Biochemist: Which surface does this nanobody cover on its target, an SMI1/KNR4 family protein from Pseudomonadota?

The target sequence is: MRRYHSHLGRDIVLTGGSARDLAPGQFGVLAIDGGAGGWSVVHKGPDGEVVELNNEMHFELPEEALGFVKELIGLMASEDPAA

The starting nanobody is: QVQLVESGGGLVQAGGSLRLSCAASGNIGRFNNMGWYRQTPGSQRELVATIMRILGIFAGNTNYVDSVKGRFTISGDNAKNTVYLQMSSLKPEDTAVYYCNLYVLTARTLSRNEYWGQGTQVTVSS

Here is the predicted structure of the unmutated complex.
Amino acid sequence: MRRYHSHLGRDIVLTGGSARDLAPGQFGVLAIDGGAGGWSVVHKGPDGEVVELNNEMHFELPEEALGFVKELIGLMASEDPAA
Amino acid sequence: QVQLVESGGGLVQAGGSLRLSCAASGNIGRFNNMGWYRQTPGSQRELVATIMRILGIFAGNTNYVDSVKGRFTISGDNAKNTVYLQMSSLKPEDTAVYYCNLYVLTARTLSRNEYWGQGTQVTVSS
């Protein structure tokens, strides 16, 4: 049920479960209503605080959500001042 | 600093149409959502429609409250950092103050900021 990805040294967990499946520091792609409500993206901070990154906008497909997280991670690693 | 400028509200007869505009200025980053909320006196602010912008491009991901589906359309103009709400088949129940909302995710810090416009009145008469 869980799938693990790594992008630029950051961990991403794709799960049908909840943010409890995440370790501190991981990004999550979480199913809403088993996928029927779409997919959300979250980050669990070093202190365990979970933050939703897609603000009310759920992705229709899990691949789209994963792509969003990878783009975000890429910008986090870049020197682009607009990020 | 971020500023939101709303326009396009007013008085319209039931069955009519209006187009609201919201232009965002300042540094809004590459990951943001823009949208519209509405509020009547004595009620909480209600989501109307949102649209996602990724890497400076409106990605087409939209969300609508059920009561406006098929009647309202949110769209964006990437060059102007502007979103539009095309409202058609307007009903007296759509009468409200409409607020533009901007949610910004800063990738480098995972920081989130939320901004609101001053609101524009939409009044639908019978």

Structural biologist: It covers a hydrophobic helix face bearing the target's Phe68, Leu72 and Leu75, with Glu71 alongside. It also reaches the strand and loop from Val51 to Phe59, and the tail from Ser78 to Ala83. Numbering is sequential along each chain, with no antibody scheme. All the structures and binding effects here come from computational prediction, and none from laboratory measurement.

Biochemist: With that nanobody as the baseline, would Tyr103Trp in CDR3 count as affinity maturation?

Structural biologist: No, predicted affinity stays flat. Tyrosine rests against the target's Asn55, while the larger tryptophan also hydrogen-bonds to it and reaches Leu53. These additions bring no clear benefit here, so the baseline stands.

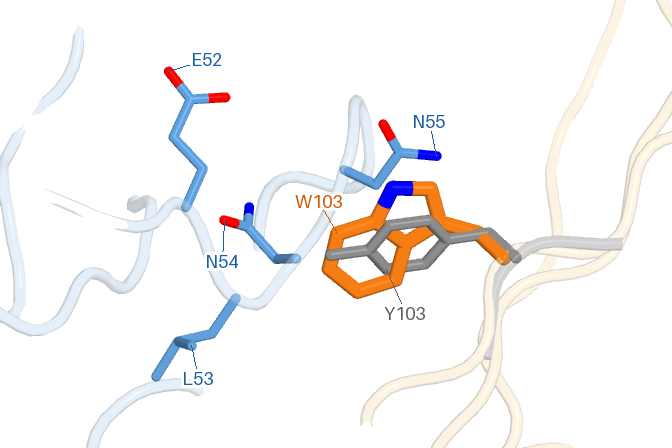
Tyr103Trp, with the old side chain gray, the new one orange, and target Glu52, Leu53, Asn54 and Asn55 blue. These views use one predicted model apiece and draw its polar contacts as dashes; the discussion ignores those that don't recur across predictions.

Biochemist: What does Arg112Gln in CDR3 do to binding?

Structural biologist: The predicted effect is negative. Arginine lies against the target's Val51, and the mutant cannot be placed confidently on the target. That leaves the cause unclear, and the baseline unchanged.

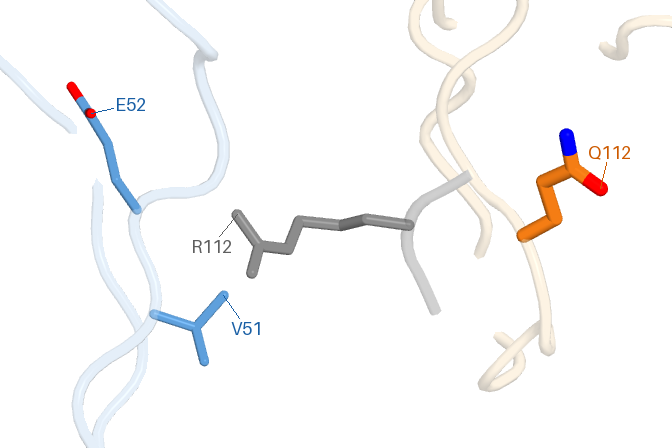
Arg112Gln overlaid on the earlier pose, beside target Val51 and Glu52.

Biochemist: Does Ser111Gly, next door, strengthen binding?

Structural biologist: No, modelled binding gets weaker, so serine stays. It has no consistent target contact, and the mutant has no reliable pose, so contacts don't explain this. Glycine may make CDR3 too flexible.

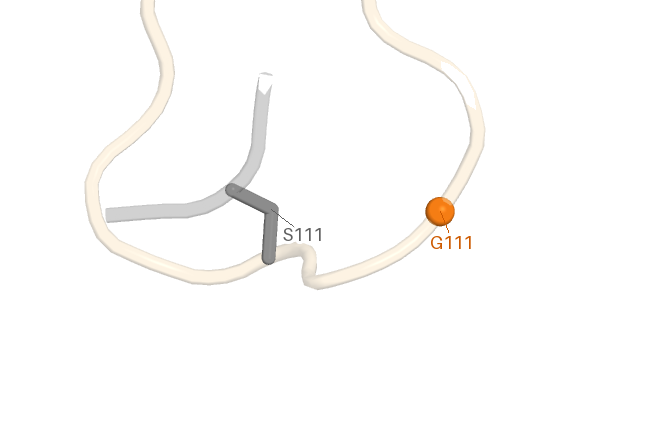
Ser111Gly overlaid on the earlier pose, with no target residue close enough to draw.

Biochemist: Would Arg30Lys in CDR1 mature affinity?

Structural biologist: No, it is predicted to erode affinity and is dropped. Arginine touches the target's Leu75 and forms a salt bridge with Asp80, whereas the mutant's placement is uncertain. Lysine keeps the charge, so arginine's reach or its broad hydrogen-bonding tip may matter.

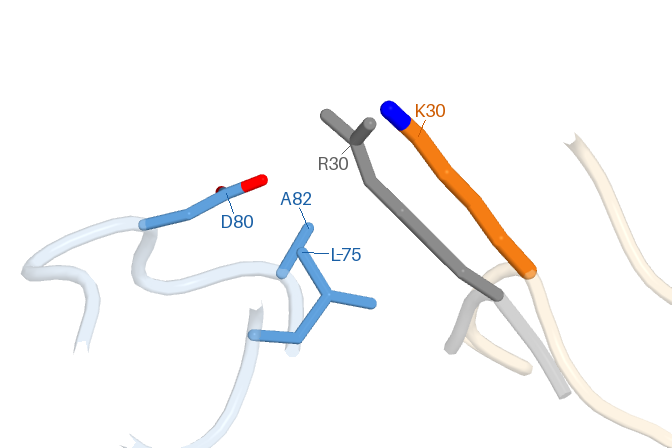
Arg30Lys overlaid on the earlier pose, near target Leu75, Asp80 and Ala82.

Biochemist: What's the effect of Leu105Asn with Arg108Val, both in CDR3?

Structural biologist: Negative, by prediction, so neither is kept. The binder's Leu105 nestles against target Leu53 and Leu72, and its Arg108 hydrogen-bonds to the target backbone at Ser78 and Asp80. No dependable pose emerges for the mutant. Asparagine is polar for such a greasy spot, and valine's side chain cannot hydrogen-bond, so either could be responsible.

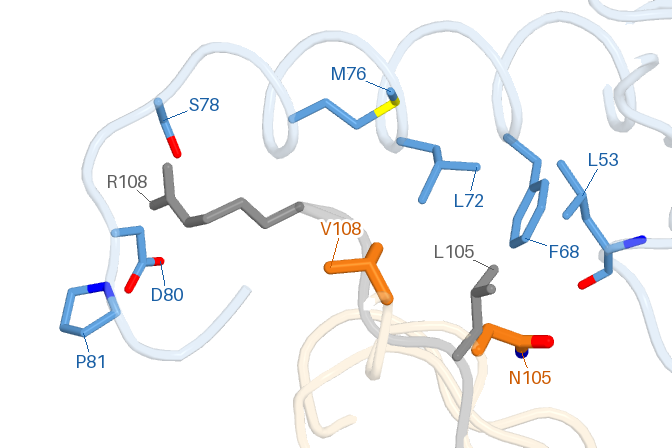
Leu105Asn and Arg108Val overlaid on the earlier pose, near target Leu53, Leu72, Ser78 and Asp80.

Biochemist: Does Phe31Ala in CDR1, together with Tyr103Ser, strengthen binding?

Structural biologist: No, binding is expected to weaken, and the baseline stands. The binder's Phe31 sits among Phe68, Glu71, Leu72 and Leu75 on the target helix, while its Tyr103 meets target Asn55. The mutant's pose is uncertain. Removing both rings probably sacrifices too much packing, though their shares can't be separated.

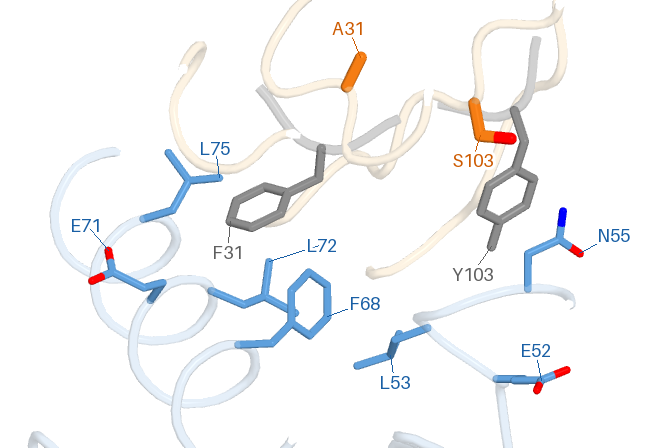
Phe31Ala and Tyr103Ser, with target Asn55, Phe68, Glu71, Leu72 and Leu75.

Biochemist: Would Phe31Leu with Tyr103Lys mature affinity?

Structural biologist: No, computed affinity stays flat, and the pair isn't adopted. Leucine keeps the target's Leu72 and Leu75 but loses Phe68 and Glu71. Lysine trades target Asn55 for a salt bridge with Glu56, and the binder's Arg112 leaves target Val51. Gains may offset losses, and apparently neither ring is indispensable.

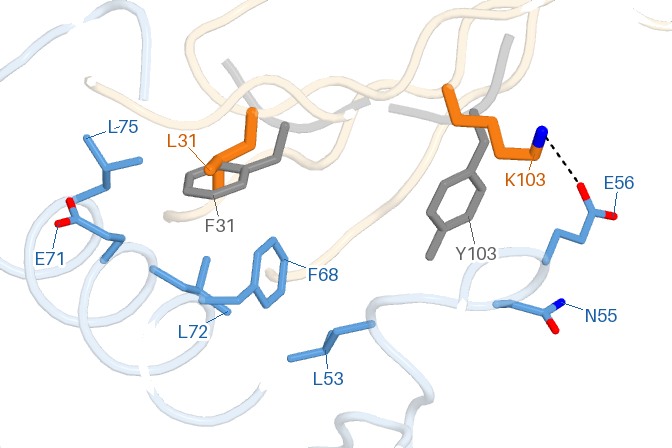
Phe31Leu and Tyr103Lys, with target Asn55, Glu56, Phe68, Leu72 and Leu75.

Biochemist: How do Ala107Gly and Leu110Asp together in CDR3 affect binding?

Structural biologist: Negatively, in the prediction, so both are discarded. The alanine touches target Leu75 and Ala83, sharing a backbone hydrogen bond with the latter. The leucine sits among target Phe27, His43, Leu72 and Met76. The mutant has no convincing placement. Burying a charge in that largely hydrophobic patch is probably costly, but glycine could also loosen the loop.

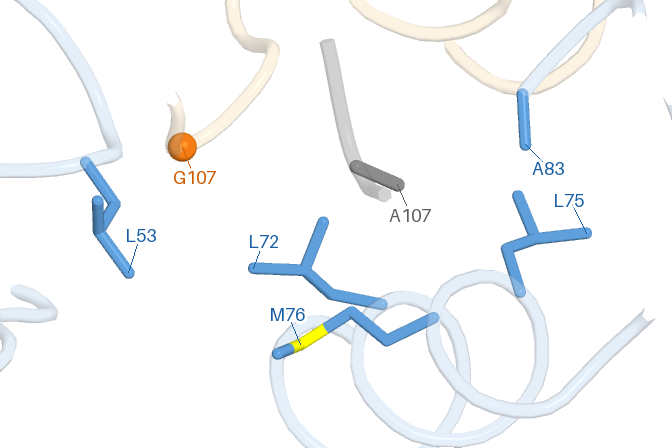
Ala107Gly overlaid on the earlier pose, near target Leu72, Leu75, Met76 and Ala83.

Biochemist: Does Thr106Val in CDR3 strengthen binding?

Structural biologist: No, predicted binding stays about the same, and threonine remains. Both of these similarly shaped side chains only graze the target's Ala83, suggesting that the hydroxyl contributes little.

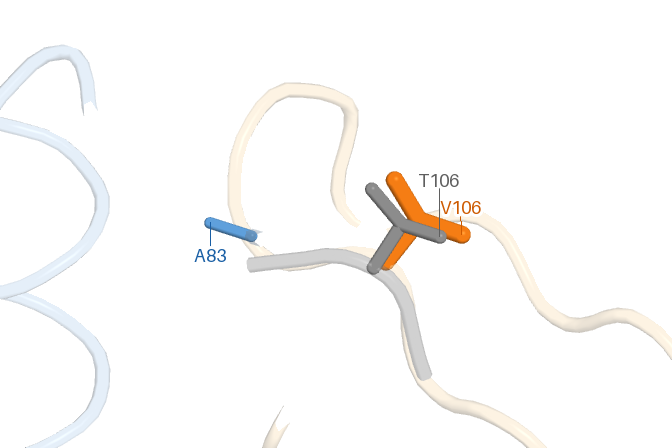
Thr106Val beside target Ala83.

Biochemist: Would Asn33Leu in CDR1 be affinity-maturing?

Structural biologist: No, modelled affinity is level, so it isn't kept. Asparagine only brushes the target's Asn54, Asn55 and Met57, whereas leucine lies against Val51 and Leu53. The nanobody adopts a different pose, however, so these contacts aren't simply additions to the old interface.

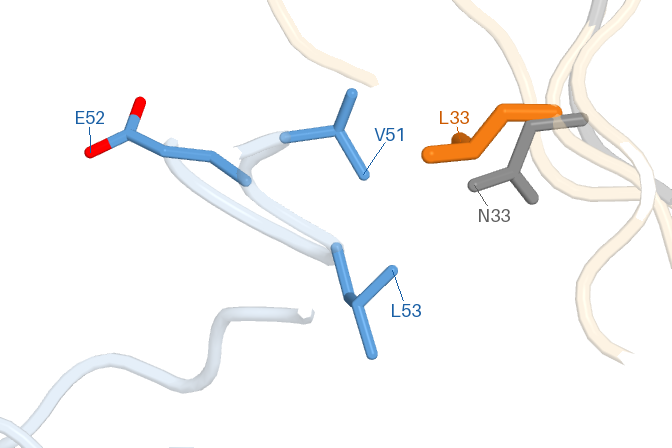
Asn33Leu with the old binder overlaid on the new pose, near target Val51, Glu52 and Leu53.

Biochemist: What's the effect of Arg108Val alone?

Structural biologist: Negative, as computed, so arginine stays. The mutant can't be positioned reliably, and valine's side chain cannot replace the hydrogen bonds to the target's Ser78 and Asp80. This substitution could account for the earlier loss alongside Leu105Asn, leaving that one's own effect unknown.

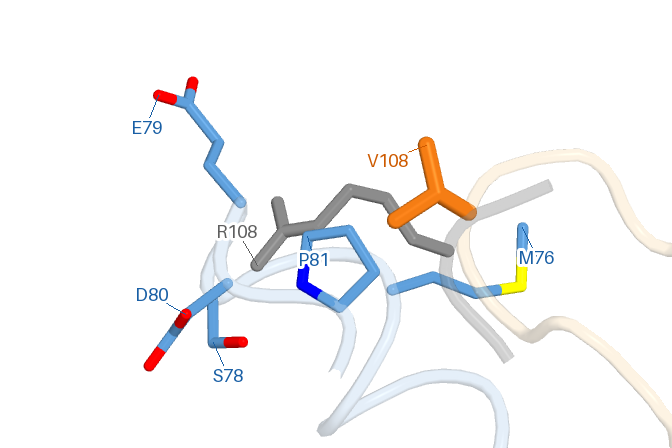
Arg108Val, with target Met76, Ser78, Glu79, Asp80 and Pro81.

Biochemist: Does Tyr103Leu with Arg112Gln strengthen binding?

Structural biologist: No, expected binding is about the same, and the baseline holds. Leucine only skims the target's Asn55, where tyrosine rested. Glutamine exchanges contact with target Val51 for a hydrogen bond to the backbone of Glu52. Since Arg112Gln alone fares worse, its effect seems to depend on its company.

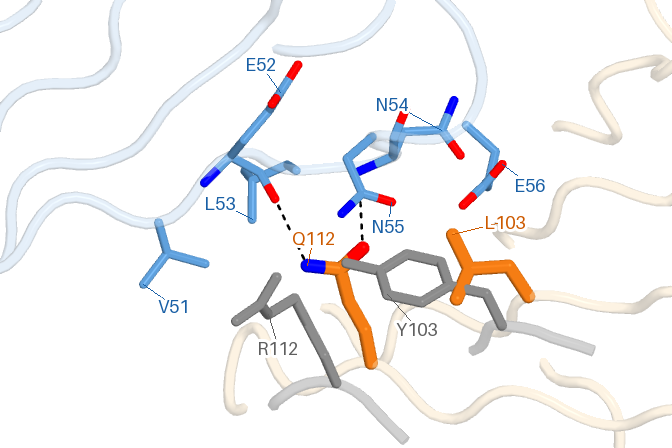
Tyr103Leu and Arg112Gln, with target Val51, Glu52, Leu53 and Asn55.

Biochemist: Would Arg108Thr mature affinity?

Structural biologist: No, it erodes predicted affinity and is set aside. As with valine, there is no trustworthy pose. Threonine can hydrogen-bond, but is probably too short to reach the target backbone at Ser78 and Asp80 as arginine does.

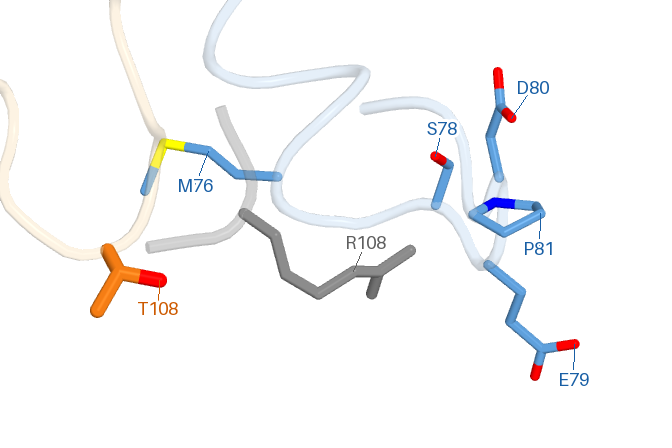
Arg108Thr overlaid on the earlier pose, near target Ser78, Glu79 and Asp80.

Biochemist: What's the effect of Ile54Arg in CDR2 with Arg112Gln?

Structural biologist: Positive, and the predicted gain is large. Arginine preserves isoleucine's packing against the target's Phe68 and adds a salt bridge to Glu71, its hydrocarbon stem and charged tip suiting both neighbours. Glutamine gives up target Val51, hydrogen-bonds to the Glu52 backbone and touches Leu53. The binder's Arg108 also gains a backbone hydrogen bond with target Ala83.

Arg112Gln alone is unfavourable, which points toward Ile54Arg, but no mutant shows whether that arginine works without the glutamine. Both enter the new baseline.

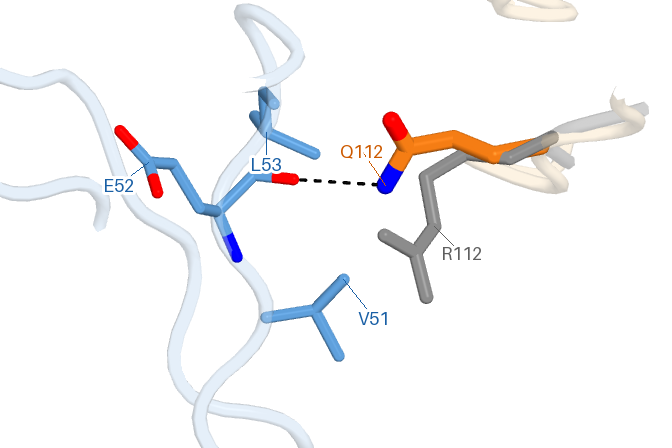
Arg112Gln, with target Val51, Glu52 and Leu53.

Biochemist: On that baseline, does Leu55His in CDR2 strengthen binding?

Structural biologist: No, modelled binding gets far weaker, so leucine stays. It now rests on the target's Glu71 and Leu75. Histidine keeps both and adds a hydrogen bond to Glu71, but the binder's Arg108 shifts to target Glu79, losing its packing and backbone bond with Ala83. That rearrangement, or the cost of stripping water from a polar ring, may outweigh the new bond.

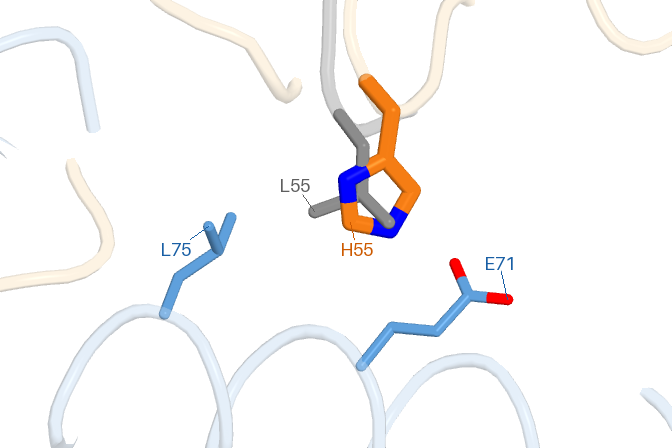
Leu55His beside target Glu71 and Leu75.

Biochemist: Would Tyr103Trp mature affinity on the present baseline?

Structural biologist: Yes, it is predicted to mature affinity, and it joins the baseline. Tryptophan keeps tyrosine's contact with target Asn55 and extends to Leu53, which the binder's Gln112 stops touching. The broader ring may cover that leucine better. Yet it also reaches Leu53 in the starting nanobody, with no clear gain, so the benefit seems to depend on context that the contacts don't fully explain.

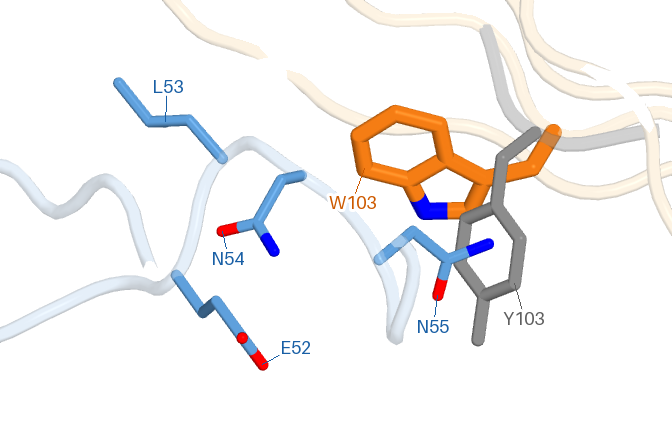
Tyr103Trp, with target Glu52, Leu53, Asn54 and Asn55.

Biochemist: What's the effect of Leu55Tyr?

Structural biologist: Negative, according to the prediction, so leucine is retained. Tyrosine keeps the contacts with target Glu71 and Leu75 and hydrogen-bonds to the Glu71 backbone. As with histidine, an extra bond accompanies a worse result, suggesting that this spot prefers an aliphatic side chain to a ring with polar atoms.

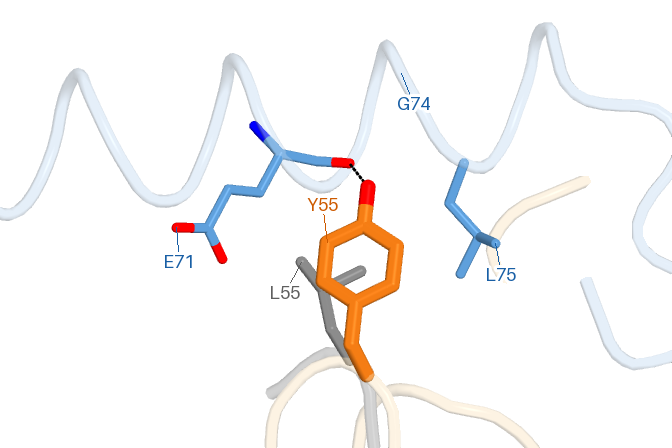
Leu55Tyr, with target Glu71, Gly74 and Leu75.

Biochemist: Which design comes out best overall?

Structural biologist: The one carrying Ile54Arg, Tyr103Trp and Arg112Gln. It is predicted to bind far better than the starting nanobody, although confidence in its interface is only moderate.

Its sequence is: QVQLVESGGGLVQAGGSLRLSCAASGNIGRFNNMGWYRQTPGSQRELVATIMRRLGIFAGNTNYVDSVKGRFTISGDNAKNTVYLQMSSLKPEDTAVYYCNLWVLTARTLSQNEYWGQGTQVTVSS

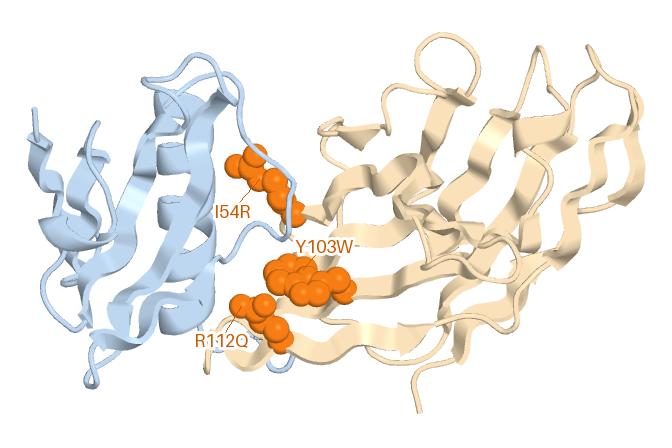
The whole final complex, with the target pale blue, the binder pale orange, and the Ile54Arg, Tyr103Trp and Arg112Gln side chains as orange spheres.

Biochemist: So what does this target want from a binder?

Structural biologist: The predictions favor a hydrophobic centre, with the binder's Phe31, Leu55, Leu105 and Leu110 against the target helix and its surroundings. Its Met52, never varied, covers target Met57, Phe59 and Phe68. Around that centre they favor long arginines: binder position 30 for target Asp80, 54 for Glu71, and 108 for the tail's backbone. With Arg54 and Gln112 in the binder, they also favor tryptophan at 103, over target Leu53 and Asn55.

They disfavor shortening the binder's Arg30 or Arg108, histidine or tyrosine at 55, glycine at 111, and Arg112Gln alone. Paired substitutions warn, less specifically, against shrinking both 31 and 103 to small side chains or making 105 or 110 polar. An added hydrogen bond is not enough by itself to improve predicted binding here.